# A nanobody against a HesB/YadR/YfhF-family protein

## The starting design

The starting design was a 122-residue nanobody (VHH) modelled against a HesB/YadR/YfhF-family protein from Actinomycetes. The target sequence may represent one domain of that protein.

Target: MLTISESAAEVIKLVLVGGDSSEGSGLRIAPAGDGLQASIASAPEATDQVVEASGIRVFLEEQVAQLLDDKTLDAERDANGELALAVRD

Starting nanobody: QVQLQESGGGLVQAGGSLRLSCAVSGSTRSILIMDWYRQAPGKQRELVASLYRNGRTDYADSVKGRFTITRDNAKNTVYLQMNSLKPEDTAVYYCHATRLASLAPLELRSYWGQGTQVTVSS

Backbone model:
Amino acid sequence: MLTISESAAEVIKLVLVGGDSSEGSGLRIAPAGDGLQASIASAPEATDQVVEASGIRVFLEEQVAQLLDDKTLDAERDANGELALAVRD
Amino acid sequence: QVQLQESGGGLVQAGGSLRLSCAVSGSTRSILIMDWYRQAPGKQRELVASLYRNGRTDYADSVKGRFTITRDNAKNTVYLQMNSLKPEDTAVYYCHATRLASLAPLELRSYWGQGTQVTVSS
Repeated sequence: MLTISESAAEVIKLVLVGGDSSEGSGLRIAPAGDGLQASIASAPEATDQVVEASGIRVFLEEQVAQLLDDKTLDAERDANGELALAVRD
Repeated sequence: QVQLQESGGGLVQAGGSLRLSCAVSGSTRSILIMDWYRQAPGKQRELVASLYRNGRTDYADSVKGRFTITRDNAKNTVYLQMNSLKPEDTAVYYCHATRLASLAPLELRSYWGQGTQVTVSS
């Protein structure tokens, strides 16, 4: 199961509030091209794995849930100040 | 788009105080985090203080208890109050914003001011 760090959960909370997202919304992670893409979704898809932490929900596309098993979703700032969600071991 | 303009830098003696201002314009409703960074000559840029939209603040250990980040929403201005200044606080101070640009796909954008010089003499 994907672990969600406190810093990632705080970023997701800020985004959900800042985007005026509906109750039940969460961060959805799905395949896009050769990688993964995160989006705010109002609900999980039927086959998504739902991970709850710190008052937020993450929806993992079925194959993504297997790929990210035993990983951690974290929030990082790069050298240019860009804040991003990133997966780590 | 977001534009950030710093002011209030200058020369001050050790032990003194300065208040930096960051005027914020553009798409201000979508800003999630306002930060102050600083960069001393020959050093990497470092995060000094953060103010989150929900009111939470964070500070670098080197400035805790001496610096305070605040916001005046009516003026769209963020401040850094710097007290008990030390020579090691000498740097260019930058205002920085993280803006929510898109929900699907999730996009967060970074914006920087031009910087203001703070020089603390011994």

Nothing was measured in the lab, so every structure and outcome here came from computation. Residues are numbered sequentially along each chain, without an antibody numbering scheme.

The nanobody sat across a target helix and the neighboring strands. On the helix, binder Leu32, Ile33 and Tyr52 gathered around target Leu14, while binder Leu32, Leu100 and Leu106 covered target Val15. Binder Arg56 formed a salt bridge with target Glu10.

CDR3 ran along a target strand, with backbone hydrogen bonds from binder Leu103 to target Ile40 and from binder Leu106 to target Ala38. Binder Pro105 rested on target Gln37.

Elsewhere, target Arg77 was held by binder Asp35, Tyr37 and Leu47. Binder Thr98 and Leu108 lay against target Leu83, and binder His96, Ser110 and Trp112 met the target's turn from Asn80 to Glu82.

Each mutant carried one or two swaps in the binder and was compared with the reference, meaning the best design up to that point.

## CDR3 and the target's strands

The mutant with L103T and L106V, both in CDR3, was predicted to be beneficial. Binder Thr103 kept the backbone hydrogen bond and packing with target Ile40, although it gave up the leucine's contact with target Gly19. Binder Val106 kept its backbone bond to target Ala38 and its contact with Val15, and now also packed against Ala38 and Ser39. Binder Leu100 gained a contact with target Gly18, while binder Leu47 lost its contact with target Arg77.

Threonine and valine both branch at the beta carbon and favor extended backbones, which may suit a loop that pairs with a strand. Neither swap was tested alone, so the credit belonged to the pair. This mutant became the reference.

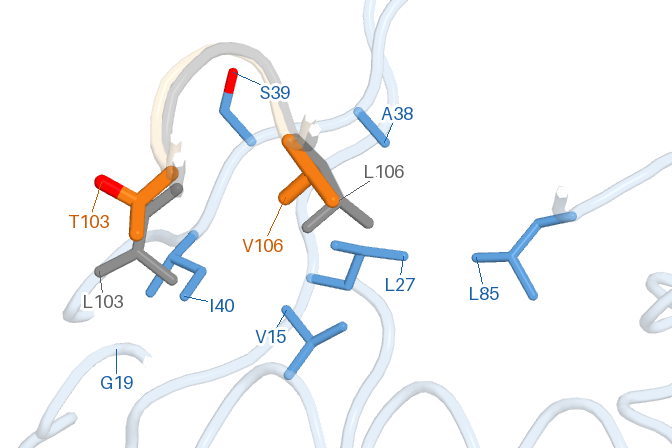
L103T and L106V near target Val15, Ala38, Ser39 and Ile40, with old side chains in gray, new ones in orange and target residues in blue. The close-ups each come from a single predicted structure, whose polar contacts are dashed; only those that persist from model to model count as bonds in the text.

Combining T98D and L108F in CDR3 was predicted to be severely damaging. Binder Thr98 and Leu108 had both leaned on target Leu83, and the mutant could not be placed on the target with confidence. Aspartate would bring a charge to a hydrophobic surface, where shedding water is costly, and phenylalanine would need more room than leucine. Either could have been responsible.

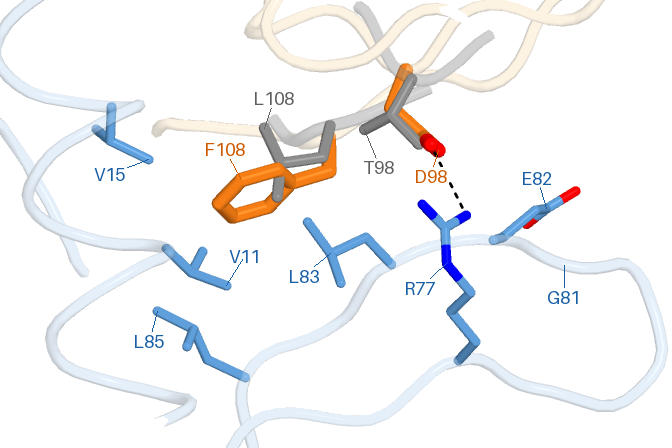
T98D and L108F with target Val11, Val15, Arg77 and Leu83.

T103P was predicted to be neutral, and the reference kept its threonine. Binder Pro103 made the same backbone hydrogen bond and packing contact with target Ile40. Proline has no amide hydrogen to donate, so the bond presumably used its carbonyl oxygen. The result also suggested that the threonine's hydroxyl and beta branch were dispensable, and that the backbone's position mattered more.

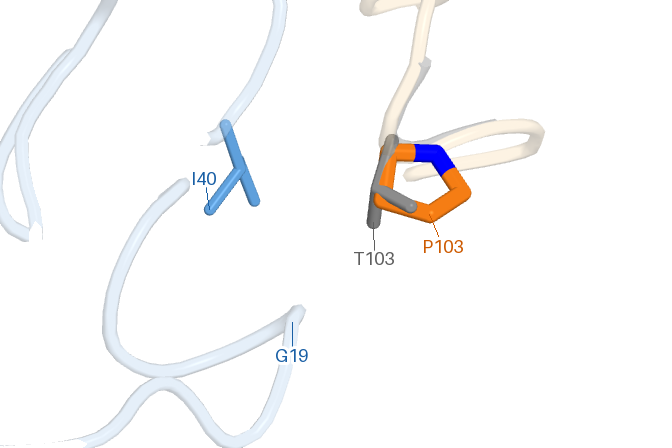
T103P beside target Gly19 and Ile40.

With S50K in CDR2 and L108M in CDR3, the mutant was a far poorer predicted binder. No reliable binding arrangement emerged. In the reference, binder Ser50 only grazed target Arg77, and binder Leu108 sat on target Leu83. A lysine would put a long, positively charged side chain near that arginine, while methionine would replace a branched contact with a more flexible one. Charge repulsion was a plausible cause, but the two effects were not separated.

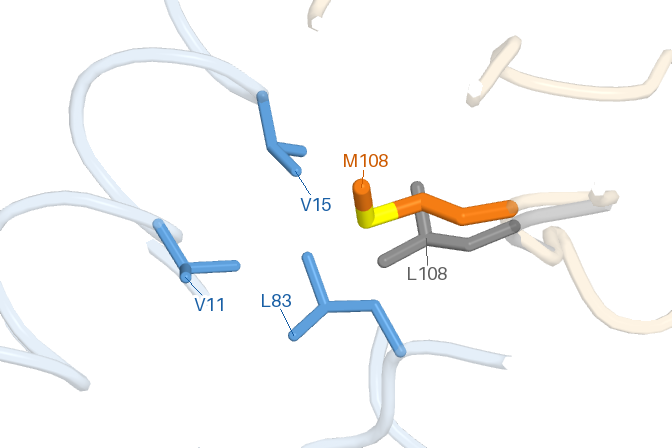
L108M laid onto the reference pose, near target Val11, Val15 and Leu83.

## The two ends of the helix patch

R56Y, in CDR2, was computed to be unfavorable. Binder Arg56 had formed a salt bridge with target Glu10, whereas Tyr56 found no lasting contact with the target. A new hydrogen bond from binder Arg45 to the backbone of target Ala79 did not make up the difference. The likely cost was the loss of a long, positively charged partner for the glutamate.

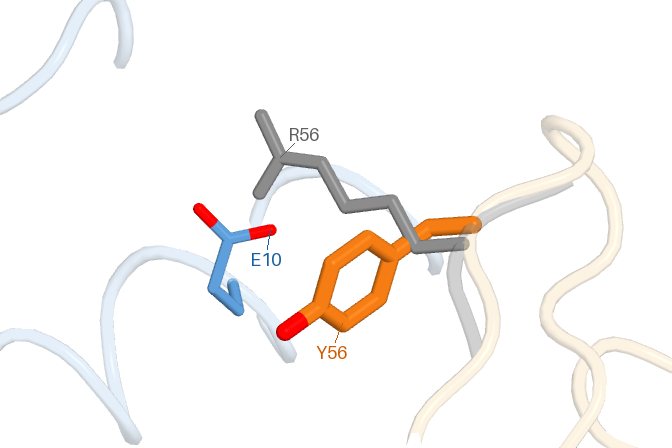
R56Y and target Glu10.

The conservative CDR3 swap L100I was predicted to be deleterious. Binder Ile100 touched target Val15 and Gly18 just as the leucine had, so the contacts did not explain the result. Moving the branch closer to the backbone may have altered the fit against the helix or the shape of the loop.

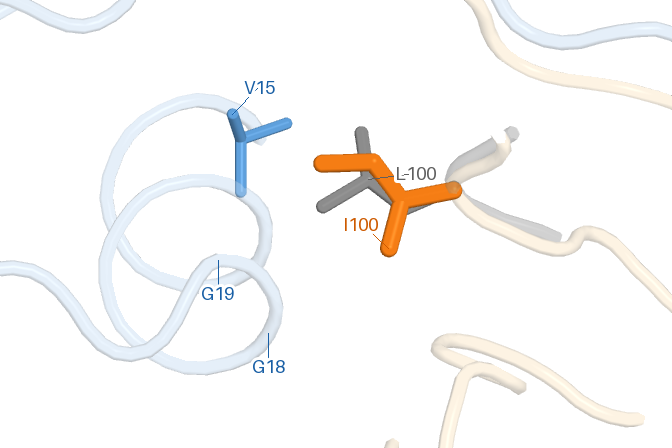
L100I against target Val15, Gly18 and Gly19.

## Around Asn80 and Arg77

S110R, near the end of CDR3, was computed to be strongly unfavorable. Binder Ser110 had hydrogen-bonded to the backbone of target Asn80 and rested against Glu82, but with arginine the complex had no dependable pose. A nearby glutamate might seem to invite a positive charge. The serine lay close against the target's turn, however, and there may have been too little room for so long a side chain.

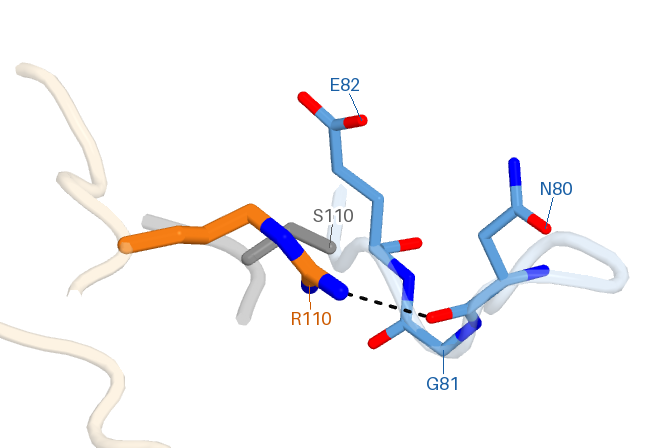
S110R at target Asn80, Gly81 and Glu82.

Pairing D35R in CDR1 with T103I in CDR3 was predicted to be highly deleterious. The mutant's position on the target became uncertain. Binder Asp35 had formed the salt bridge with target Arg77, and an arginine there would set two positive charges face to face. Binder Thr103 had paired with target Ile40, at a position that had already accommodated leucine and proline. That made the charge reversal the likelier culprit, although it was not tested alone.

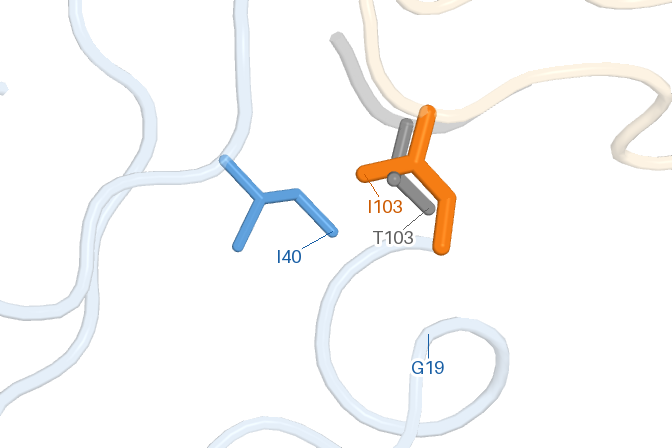
T103I laid onto the reference pose, beside target Gly19 and Ile40.

## The hydrophobic surface at Leu14, Val15 and Leu83

The CDR1 mutant I33M was a much poorer predicted binder. Binder Ile33 had packed against target Leu14, whereas Met33 only brushed Leu14, Arg77 and Leu83. Binder Ser110 also lost its packing on target Glu82. Methionine is hydrophobic too, but its longer, unbranched chain appeared to trade a well-seated contact for glancing ones.

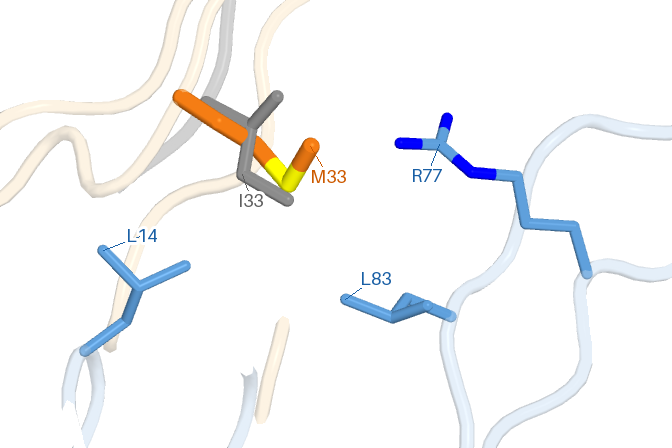
I33M among target Leu14, Arg77 and Leu83.

L108Y, in CDR3, was predicted to be damaging. Binder Tyr108 kept the leucine's contact with target Leu83 and reached target Val15 as well. At the same time, binder Leu32 lost its contact with Val15, and the salt bridge between binder Arg56 and target Glu10 disappeared. The larger ring may have shifted the nanobody on the helix, gaining local contact at the expense of the wider interface.

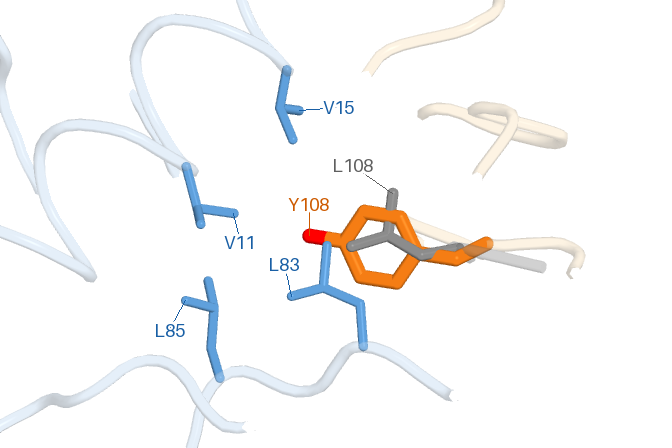
L108Y with target Val11, Val15, Leu83 and Leu85.

Together, L32Y in CDR1 and P105W in CDR3 were computed to be very unfavorable. Binder Leu32 had covered target Leu14 and Val15, and binder Pro105 had rested on target Gln37. With both replaced, the prediction gave no trustworthy arrangement. Tyrosine could have crowded the helix, while tryptophan would add bulk and remove proline's restraint on the loop beside the strand pairing. The blame could not be assigned to either swap.

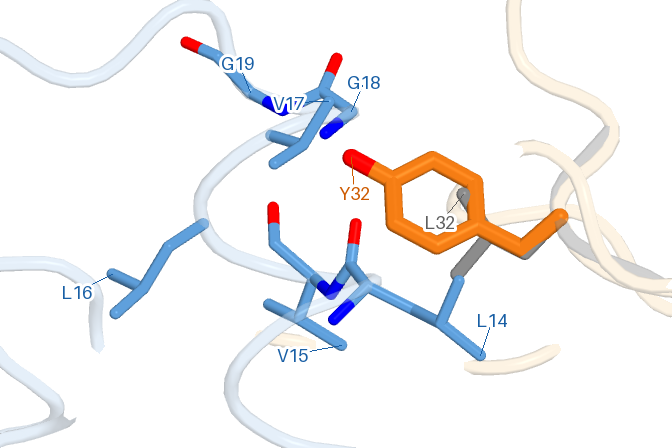
L32Y laid onto the reference pose, along the target helix from Leu14 to Gly19.

## CDR2, CDR3 and the rim of the interface

N54D, in CDR2, was predicted to be advantageous. Binder Asn54 had made no consistent contact with the target, and Asp54 only skimmed target Leu14. The other changes lay elsewhere: binder Arg53 came to rest on target Gly18, and binder Arg45 hydrogen-bonded to the backbone of target Ala79.

The aspartate formed no salt bridge with the target, and its own contact did not account for the gain. It may have acted indirectly by settling the CDR2 turn, which lay between binder Arg53 and Arg56. N54D joined L103T and L106V in the reference.

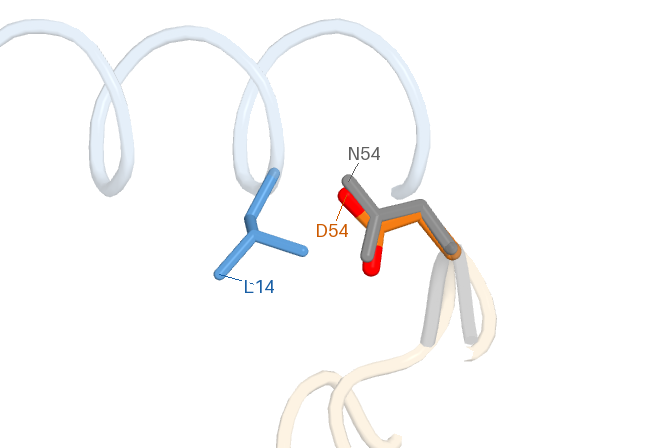
N54D near target Leu14.

On this updated reference, S110R was again predicted to be severely damaging. Binder Ser110 had been packed against target Glu82, and the arginine mutant once more lacked a convincing pose. Seeing the same result with a different CDR2 supported the idea of a local constraint at the target's turn.

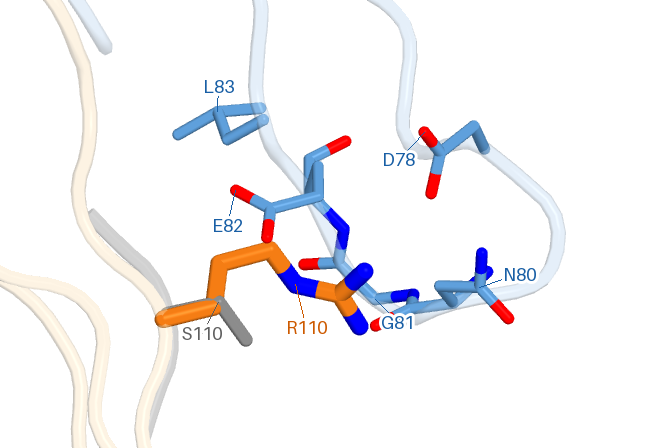
S110R laid onto the reference pose, near target Asp78, Asn80, Gly81 and Glu82.

V106A made the nanobody a far poorer predicted binder. Binder Val106, in CDR3, had packed against target Val15, Ala38 and Ser39 while bonding to the backbone of Ala38. With alanine, the complex could not be modelled confidently. Alanine can make the same backbone bond, so the loss probably came from the smaller side chain. Both leucine and valine had bridged the target's helix and strand here, and a lone methyl group was likely too short.

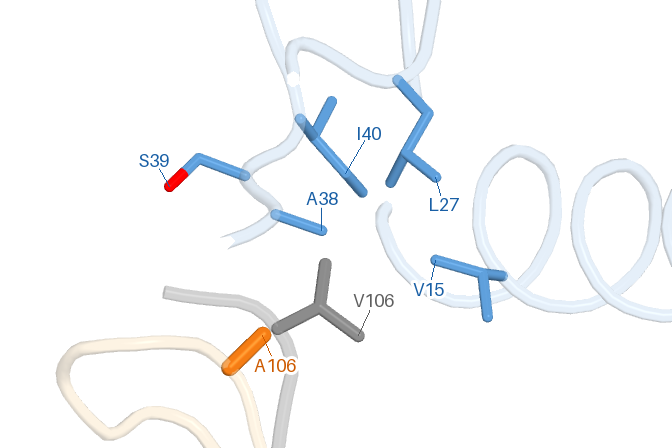
V106A laid onto the reference pose, with target Val15, Leu27, Ala38, Ser39 and Ile40.

The CDR3 pair L100D and L108I was computed to be strongly deleterious, and its placement on the target was unreliable. Binder Leu100 had covered target Val15 and Gly18, and binder Leu108 had covered target Leu83. Aspartate would put a charge on a nonpolar patch, at a position where even isoleucine had fared worse than leucine. The altered branching of Ile108 could also have contributed.

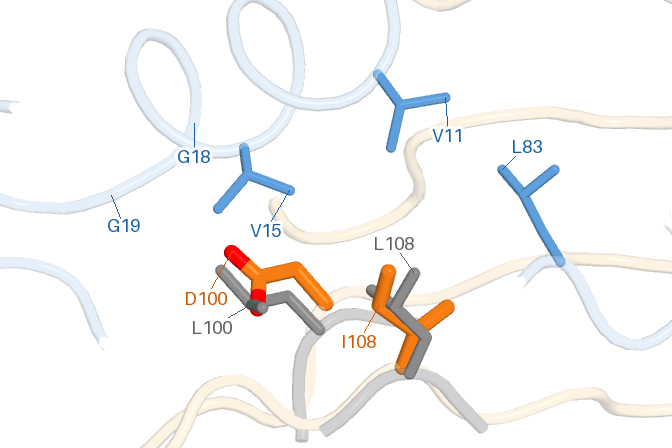
L100D and L108I with target Val11, Val15, Gly18, Gly19 and Leu83.

R53I, in CDR2, was computed to be favorable. Binder Arg53 had lain against target Gly18 without forming a salt bridge. Ile53 instead packed on target Leu14 and Val17, which sit about a helical turn apart. A compact hydrophobic side chain probably suited this surface better than a long charged one, extending the cluster that already surrounded Leu14. The swap was carried forward into the reference.

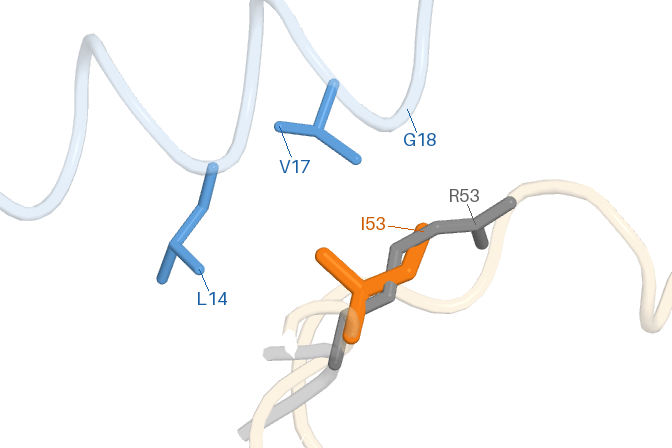
R53I against target Leu14, Val17 and Gly18.

S30A in CDR1, combined with A104D in CDR3, was predicted to be tolerated, with no clear gain or loss. Binder Ser30 had no persistent target contact, and Ala30 came only lightly against target Gly18. Binder Ala104 had scarcely met target Ser39, whereas Asp104 packed against it and formed a hydrogen bond. Neither swap was kept.

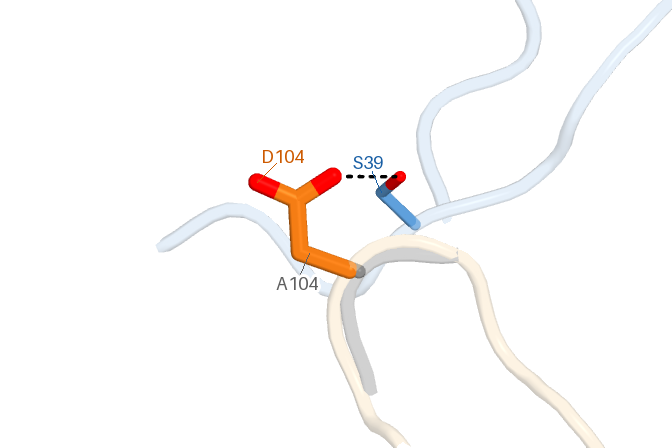
A104D, from the mutant that also carried S30A, beside target Ser39.

A104D alone was likewise predicted to be neutral, leaving the reference unchanged. The light touch of binder Ala104 on target Ser39 again became a hydrogen bond with closer packing. If that bond was exposed to solvent, it may simply have replaced bonds to water. The matching outcomes also suggested that S30A had done little in the double mutant.

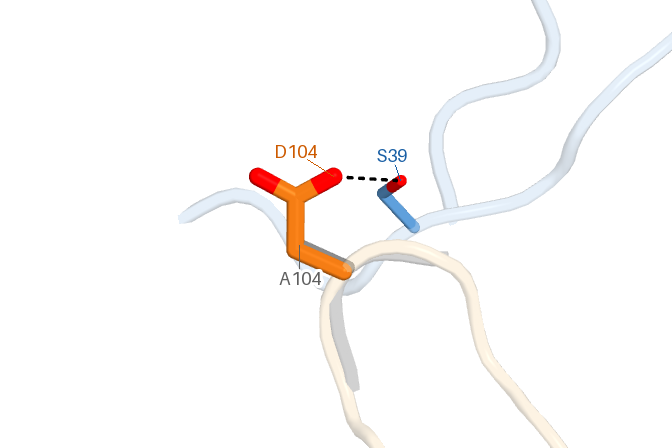
A104D on its own, beside target Ser39.

## The resulting complex

The best design carried R53I, N54D, L103T and L106V. It was a far better predicted binder than the starting nanobody, and its interface was modelled with confidence.

Final nanobody: QVQLQESGGGLVQAGGSLRLSCAVSGSTRSILIMDWYRQAPGKQRELVASLYIDGRTDYADSVKGRFTITRDNAKNTVYLQMNSLKPEDTAVYYCHATRLASTAPVELRSYWGQGTQVTVSS

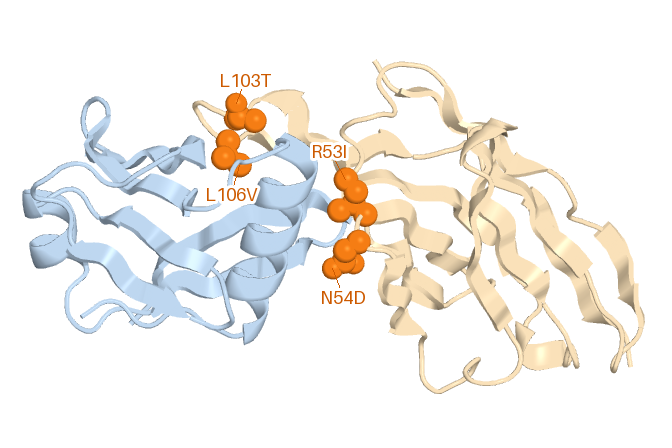
The whole final complex, with the target in pale blue, the binder in pale orange and the side chains that differ from the start as orange spheres.

## What this target wants from a binder

The predictions favored well-fitted hydrophobic side chains over target Leu14, Val15, Val17 and Leu83. Binder Leu32, Ile33, Tyr52, Ile53, Leu100 and Leu108 supplied that cover. Shape appeared to matter as much as hydrophobicity, since methionine at 33, isoleucine at 100 and tyrosine at 108 each lowered predicted binding.

Along the strand, the favored designs kept backbone hydrogen bonds to target Ala38 and Ile40. Binder position 106 needed enough aliphatic bulk to reach the helix, as valine provided. Position 103 accepted threonine or proline, and a side-chain hydrogen bond from position 104 brought no clear benefit.

Around this core, the predictions favored a positive charge at binder 56 for target Glu10 and a small serine at 110 against the turn at target Asn80. Aspartate was preferred to asparagine at binder 54, probably for indirect reasons. The best design also retained binder Asp35 and Tyr37 against target Arg77, and His96 and Trp112 at the turn.

The clearest swaps to avoid were those that shrank binder position 106, put methionine at 33 or put arginine at 110. The double mutants added less certain warnings against positive charge near target Arg77, acidic residues on the hydrophobic surface and large aromatic rings in place of snug aliphatic contacts.